Mutations in a minibinder against a YCII-related domain-containing protein

The target, a YCII-related domain-containing protein or one domain of it, had this sequence: MQYMLIFRETDTEFGLRDDPAKAPAYWASWMAYVGALNQAGIVVSGAGLQPPHTATMVRMRDGRRQVQDGPHPDTKEQLGGYFVIDVPDLDAALDWAARSPASAYGSTEVRPVLPPPTQPAG

The starting binder, 66 residues long, had this sequence: NNYYIKPLTDEEQEKIKKKAKKEFGDKAFGAFKAEEDGKDALVVVVREGPQEFKEYVYDYKEYMNN

Computed backbone of the complex, before any changes:
């Protein structure tokens, strides 16, 4: 069964990525985690993402495109990256989520993946 | 092999950085504290090649007391 692991971090953790004193520990923990996922052979897809200030939000309202730069408003925990993993059940996905560095100081959301549509167009 | 990441103080992090640099030189990529099987561990990630990394796992208390 496929689950998306959605890693959310605070401004503190995003700041660590480029902190000369603390960045090595930050990236080493992620490298170890990603290595464990790859060794388990369960990764379907994934990416780390640039910090939230690089984000752009687009909405369509009243036939007009609205564009908003910057982080998603109204949340302290912002999307930092994701994996889709293929594991036997939810308990397995939750165990992998608990092991992520994001779970230590932010959160990891576990969301079952919607199966792809099987119907052809037209 | 279930690691649960644990925080380090700035003082601990500086001590670990110096110890890892002394042991592995420029190959020391970074280090972090973890819990494995209910015990605190120190994990040092060492760069062995351009895309080749190795983990060295130590008992946390022994590592910090040396």
């Amino acid at each position: 069964m496929q689950y998306m692991l959605i890693f959310r971090e605070t401004d503190t953790e995003f700041g660590l990525r480029d902190d000369p004193a603390k960045a090595p520990a930050y990236w080493a923990s992620w490298m170890a985690y990603v290595g464990a996922l790859n060794q388990a052979g369960i990764v379907v897809s994934g990416a780390g993402l640039q910090p939230p200030h690089t984000a752009t939000m687009v909405r369509m309202r009243d036939g007009r495109r609205q564009v908003q730069d910057g982080p998603h408003p109204d949340t302290k925990e912002q999307l930092g990256g994701y994996f889709v993993i293929d594991v036997p059940d939810l308990d397995a996905a939750l165990d992998w989520a608990a092991r992520s560095p994001a779970s230590a100081y932010g959160s990891t959301e576990v969301r079952p993946v919607l199966p792809p549509p099987t119907q052809p167009a037209g | 092999n279930n690691y649960y990441i644990k925080p380090l103080t700035d003082e601990e992090q500086e001590k670990i950085k110096k110890k890892a640099k002394k042991e592995f030189g420029d190959k020391a990529f970074g280090a972090f504290k973890a819990e494995e099987d209910g015990k605190d561990a120190l994990v040092v990630v060492v760069r062995e090649g351009p895309q080749e990394f190795k983990e060295y796992v130590y008992d946390y208390k022994e590592y910090m007391n040396n």

The site was mostly helical and nonpolar. One target stretch presented P24, A25, W27, A28, S29, M31 and A32, another ran from A98 to Y105, and a loop supplied A21 and K22. The binder met these with its strands, its N-terminal loop and its first helix, respectively.

All structures and effects described here were computed predictions, judged at the interface, and none was measured. Each mutant was made from, and compared with, the best design so far, called the baseline.

F53→I changed a residue in the binder's third strand whose ring rested on target M31. Predicted affinity fell far below the baseline. The mutant could not be placed reliably on the target, perhaps because a shorter, branched side chain could not cover methionine as a flat ring did.

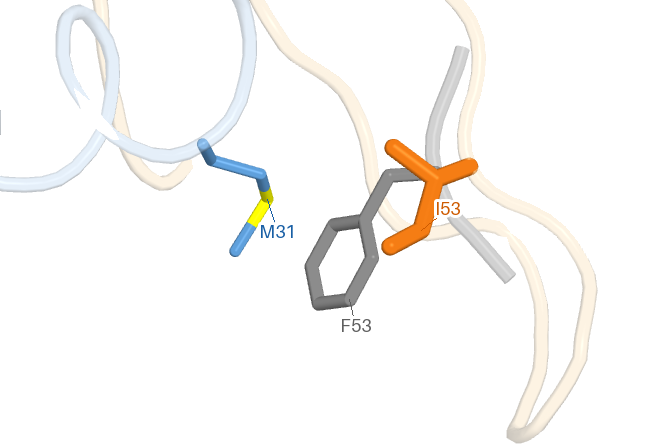
F53→I laid onto the baseline pose, with the old side chain gray, the new one orange and target M31 blue. In every panel, a dashed line is a polar contact in that particular model; only those that persist from model to model count as bonds in the text.

V45→M lengthened a second-strand residue that touched target A28. With this mutation, binding was expected to stay about level. Methionine also reached target M31 and A32, but binder E55 lost its packing on A32, so gain and loss may have cancelled. Valine stayed.

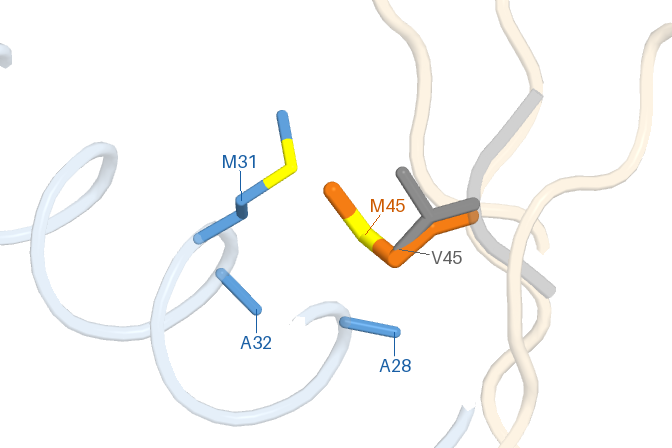
V45→M with target A28, M31 and A32.

F32→I replaced a first-strand ring lying across target A28, S29 and A32. Against the baseline, it was predicted to lose heavily. No trustworthy complex emerged. Such small target residues leave a shallow surface, which probably needed a broad side chain to cover it.

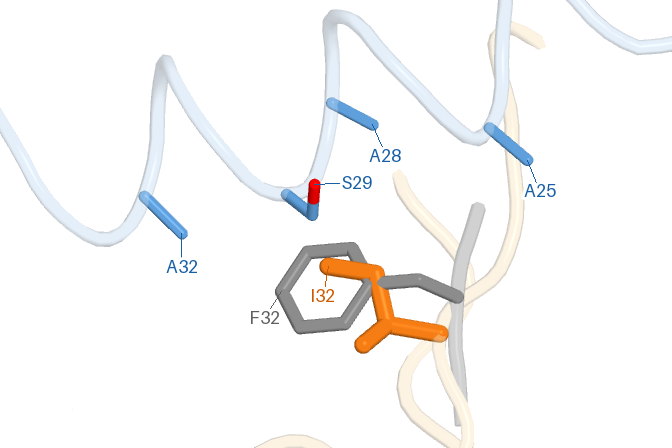
F32→I with target A25, A28, S29 and A32.

G30→Y put a large ring on the first strand, where glycine had grazed target P24 and A28. The affinity prediction was a steep decline. The binder's placement became uncertain, plausibly because the strand ran too close to the target helix to admit tyrosine.

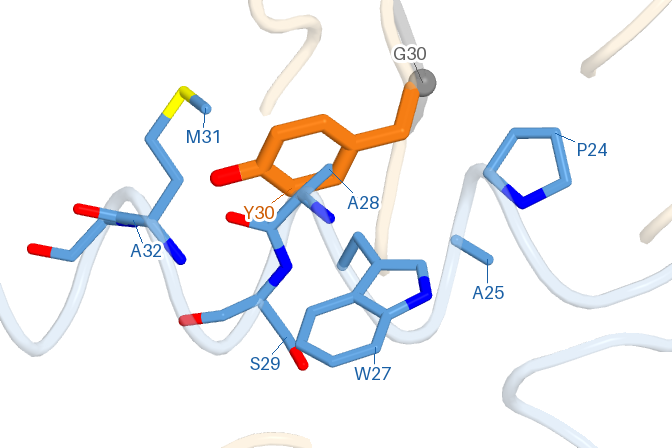
G30→Y laid onto the baseline pose, with target residues including P24, W27 and A28.

A31→V enlarged the next binder residue, which lightly touched target P24, A25 and A28. Once valine was in place, binding was expected to decrease. There was no dependable pose to inspect, but crowding was again a reasonable guess.

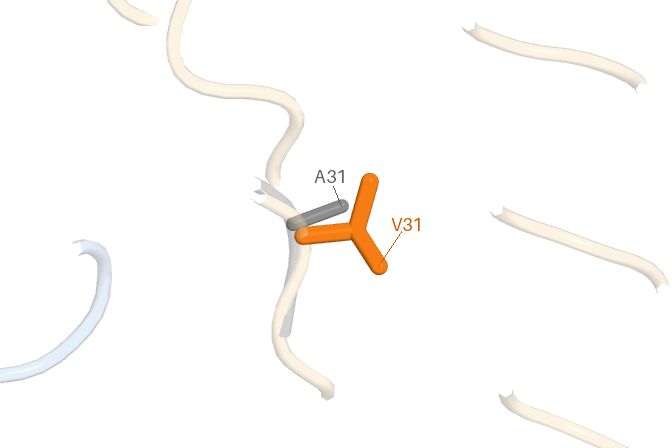
A31→V, with no target residue near enough to draw.

E14→R reversed a charge on the binder's first helix, just within reach of target A21. It lost to the baseline by a wide margin in predicted binding. No clear binding arrangement was found. The faint original contact did not explain this, though arginine might have repelled nearby target K22.

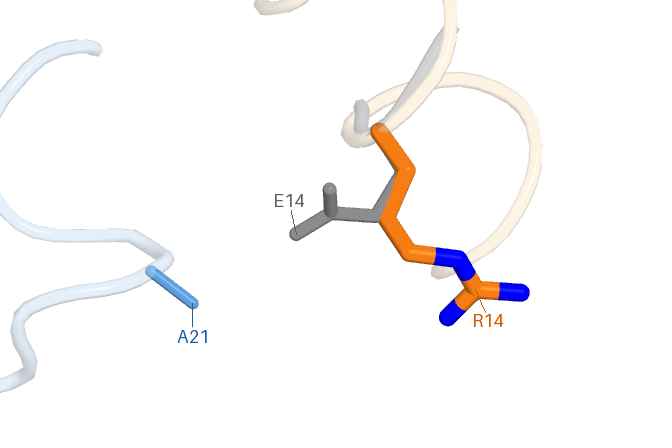
E14→R laid onto the baseline pose, with target A21.

L42→I altered a second-strand residue with no consistent target contact. Predicted affinity improved, and this mutant became the baseline. Isoleucine also made no lasting contact, but binder Q13 gained a hydrogen bond to the backbone of target A21. The benefit was probably indirect: isoleucine branches next to the backbone, which suits strands and may have steadied the fold.

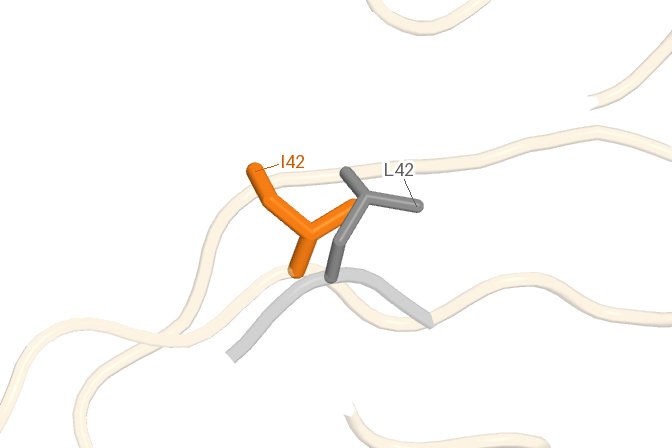
L42→I, with no target residue near enough to draw.

I5→N made a binder loop residue polar where it had nestled against target S29, P101 and A104. With asparagine there, binding was expected to drop sharply. The complex could not be modelled with confidence. Isoleucine had bridged both helical stretches, and an amide was probably a poor substitute in that largely nonpolar spot.

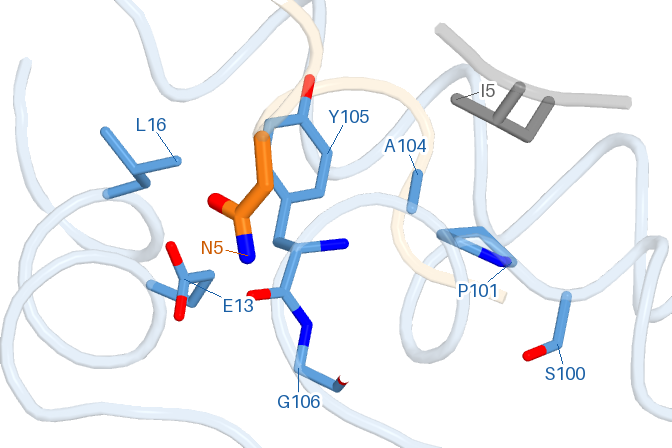
I5→N laid onto the baseline pose, with target residues including P101, A104 and Y105.

K17→Q removed a positive charge from the binder's first helix, where lysine had brushed target A21. Against the baseline, it won on predicted binding and was carried forward with L42→I. Glutamine packed against target P24, and binder F32 added a contact with target A25. A shorter, neutral side chain may have let the surfaces settle closer together.

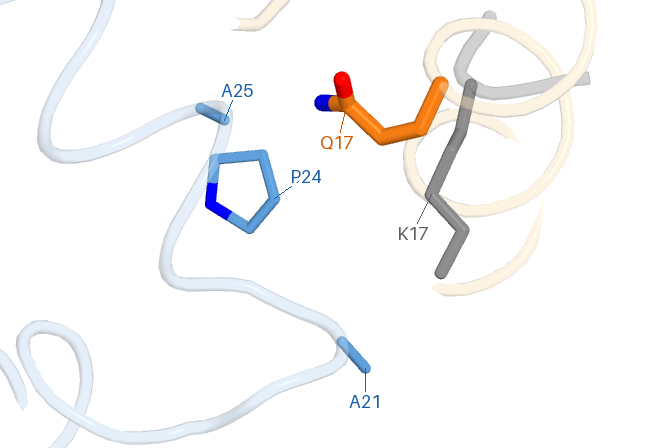
K17→Q with target A21, P24 and A25.

F32→L changed the binder ring that now covered target A25, A28, S29 and A32. Predicted affinity declined from the new baseline. Leucine held only A28 and S29, suggesting that being hydrophobic was not enough without the ring's reach.

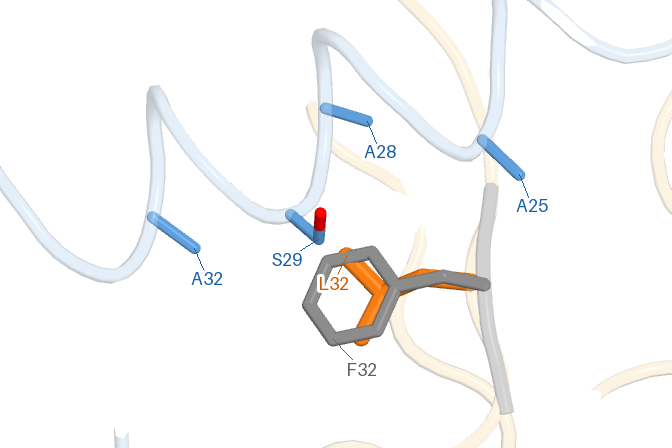
F32→L with target A25, A28, S29 and A32.

F32→M offered the same target patch a flexible chain in place of the ring. With methionine, binding was expected to weaken. It too kept only target A28 and S29. All three substitutions thus pointed to the value of a broad aromatic face here.

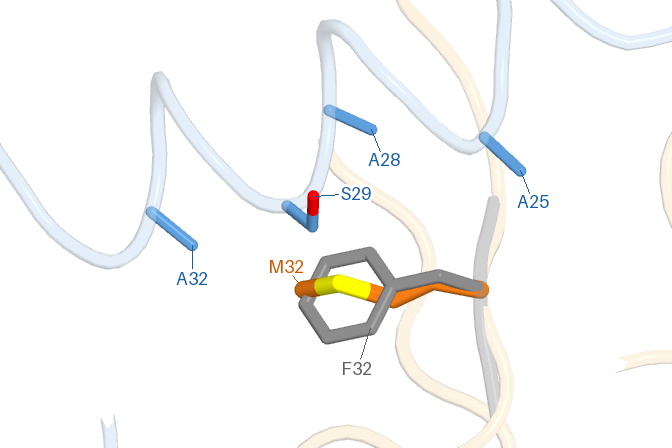
F32→M with target A25, A28, S29 and A32.

Y4→Q replaced a binder loop ring that leaned on target A98 and R99. Against the baseline, it was predicted to lose. Glutamine only skimmed A98, so the likely cost was the packing that a flat ring can make along an arginine side chain.

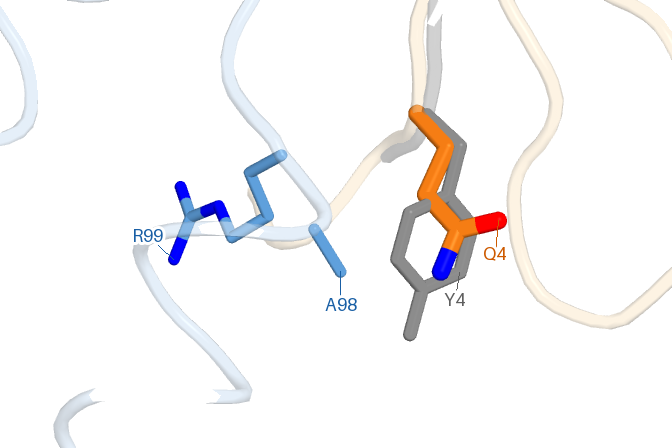
Y4→Q with target A98 and R99.

A31→E introduced a charge where the binder's alanine had sat lightly against target P24, A25 and A28. Predicted affinity showed a large decline. Glutamate grazed only A25 and A28, while binder Q17 and F32 lost their packing on target P24 and A25, respectively. New hydrogen bonds, from binder Y4 to target D95 and from Q17 to the backbone of target A21, evidently did not compensate. As with valine, bulk probably disturbed a close fit, and partly burying a charge may have added to the cost.

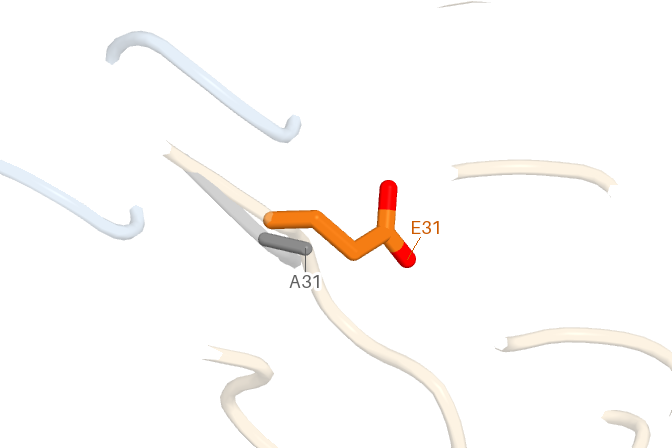
A31→E, with no target residue near enough to draw.

E55→W placed a bulky ring on the third strand, where glutamate had made only marginal contact with target A32. Once it was included, binding was expected to decrease. Tryptophan reached target G35 and binder V45 gained target M31, but binder I5 lost target S29. The ring may have tilted the binder away from a more useful contact.

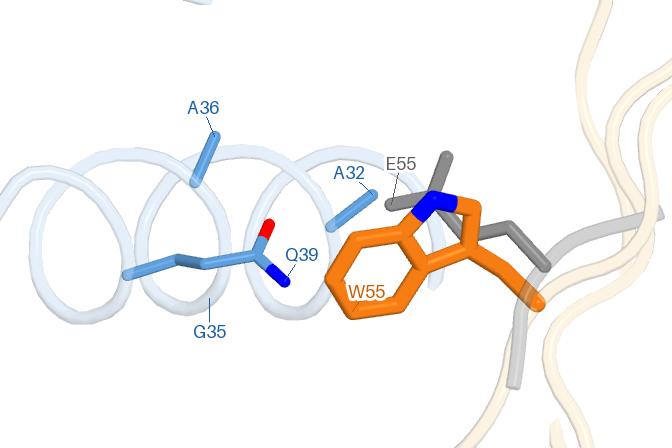
E55→W with target A32, G35, A36 and Q39.

N1→M changed the binder's first residue, which scarcely met target R99. It roughly tied the baseline on predicted binding and was not kept. Methionine lay against target Y33, A36 and R99, and its backbone hydrogen-bonded to R99. These added contacts did not explain the tie, though ordering a flexible chain end can cost as much as it returns.

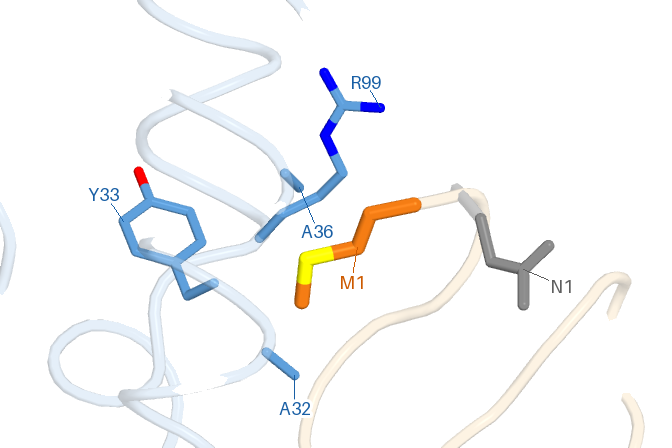
N1→M with target A32, Y33, A36 and R99.

F29→Y added a hydroxyl to a first-strand ring contacting target W27, A28 and M31. Predicted affinity showed no real departure from the baseline, so phenylalanine stayed. Tyrosine kept the same partners, suggesting that the shared ring did the work.

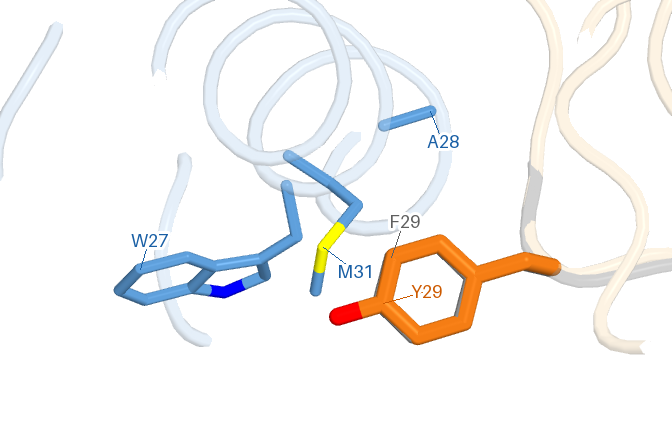
F29→Y with target W27, A28 and M31.

F53→Y added a hydroxyl to the binder ring resting on target M31. With this mutation, binding was expected to hold about level, and the baseline was unchanged. The M31 contact survived. Set beside the isoleucine mutant, this implied a preference for an aromatic ring.

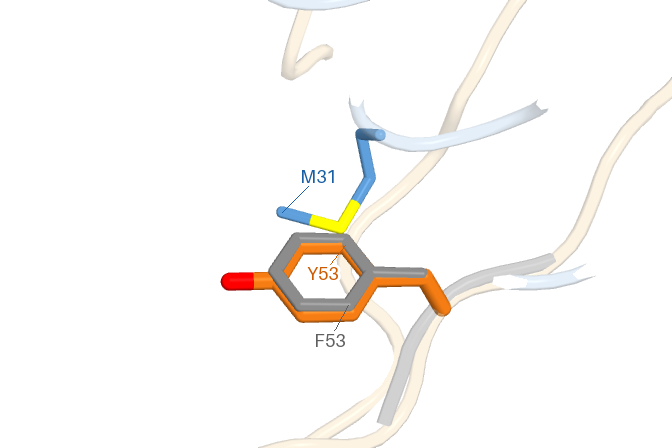
F53→Y with target M31.

The best design combined L42→I/K17→Q and ranked far above the start in predicted binding, with a confidently modelled interface. Its sequence was: NNYYIKPLTDEEQEKIQKKAKKEFGDKAFGAFKAEEDGKDAIVVVVREGPQEFKEYVYDYKEYMNN

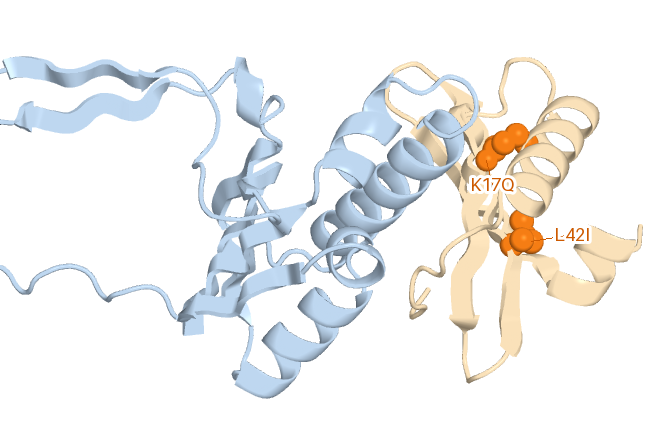
The final complex, with the target pale blue, the binder pale orange and the side chains of L42→I/K17→Q as orange spheres.

For this target, the predictions favored aromatic rings spread over the alanine-rich helix: binder F32 across target A25, A28, S29 and A32, binder F29 on target W27, A28 and M31, and binder F53 on target M31. Tyrosine served about equally at 29 and 53, whereas every nonaromatic replacement tried at 32 or 53 fared worse. In the binder's loop, they favored aromatic Y4 against target A98 and R99, and hydrophobic I5 against target S29, P101 and A104. Neutral Q17 beside target P24 and strand-friendly I42 were also preferred.

Polar contacts edged the final model, though they were not tested by mutation. Binder N2 hydrogen-bonded to target R99, binder D10 formed a salt bridge with target K22, and binder Q13 hydrogen-bonded to that lysine's backbone.

The predictions favored keeping binder G30 and A31 small, and avoiding arginine at 14 and tryptophan at 55. Extra contacts from methionine at 1 or 45 brought no predicted gain, so preserving the close central fit appeared to matter more than touching more of the target.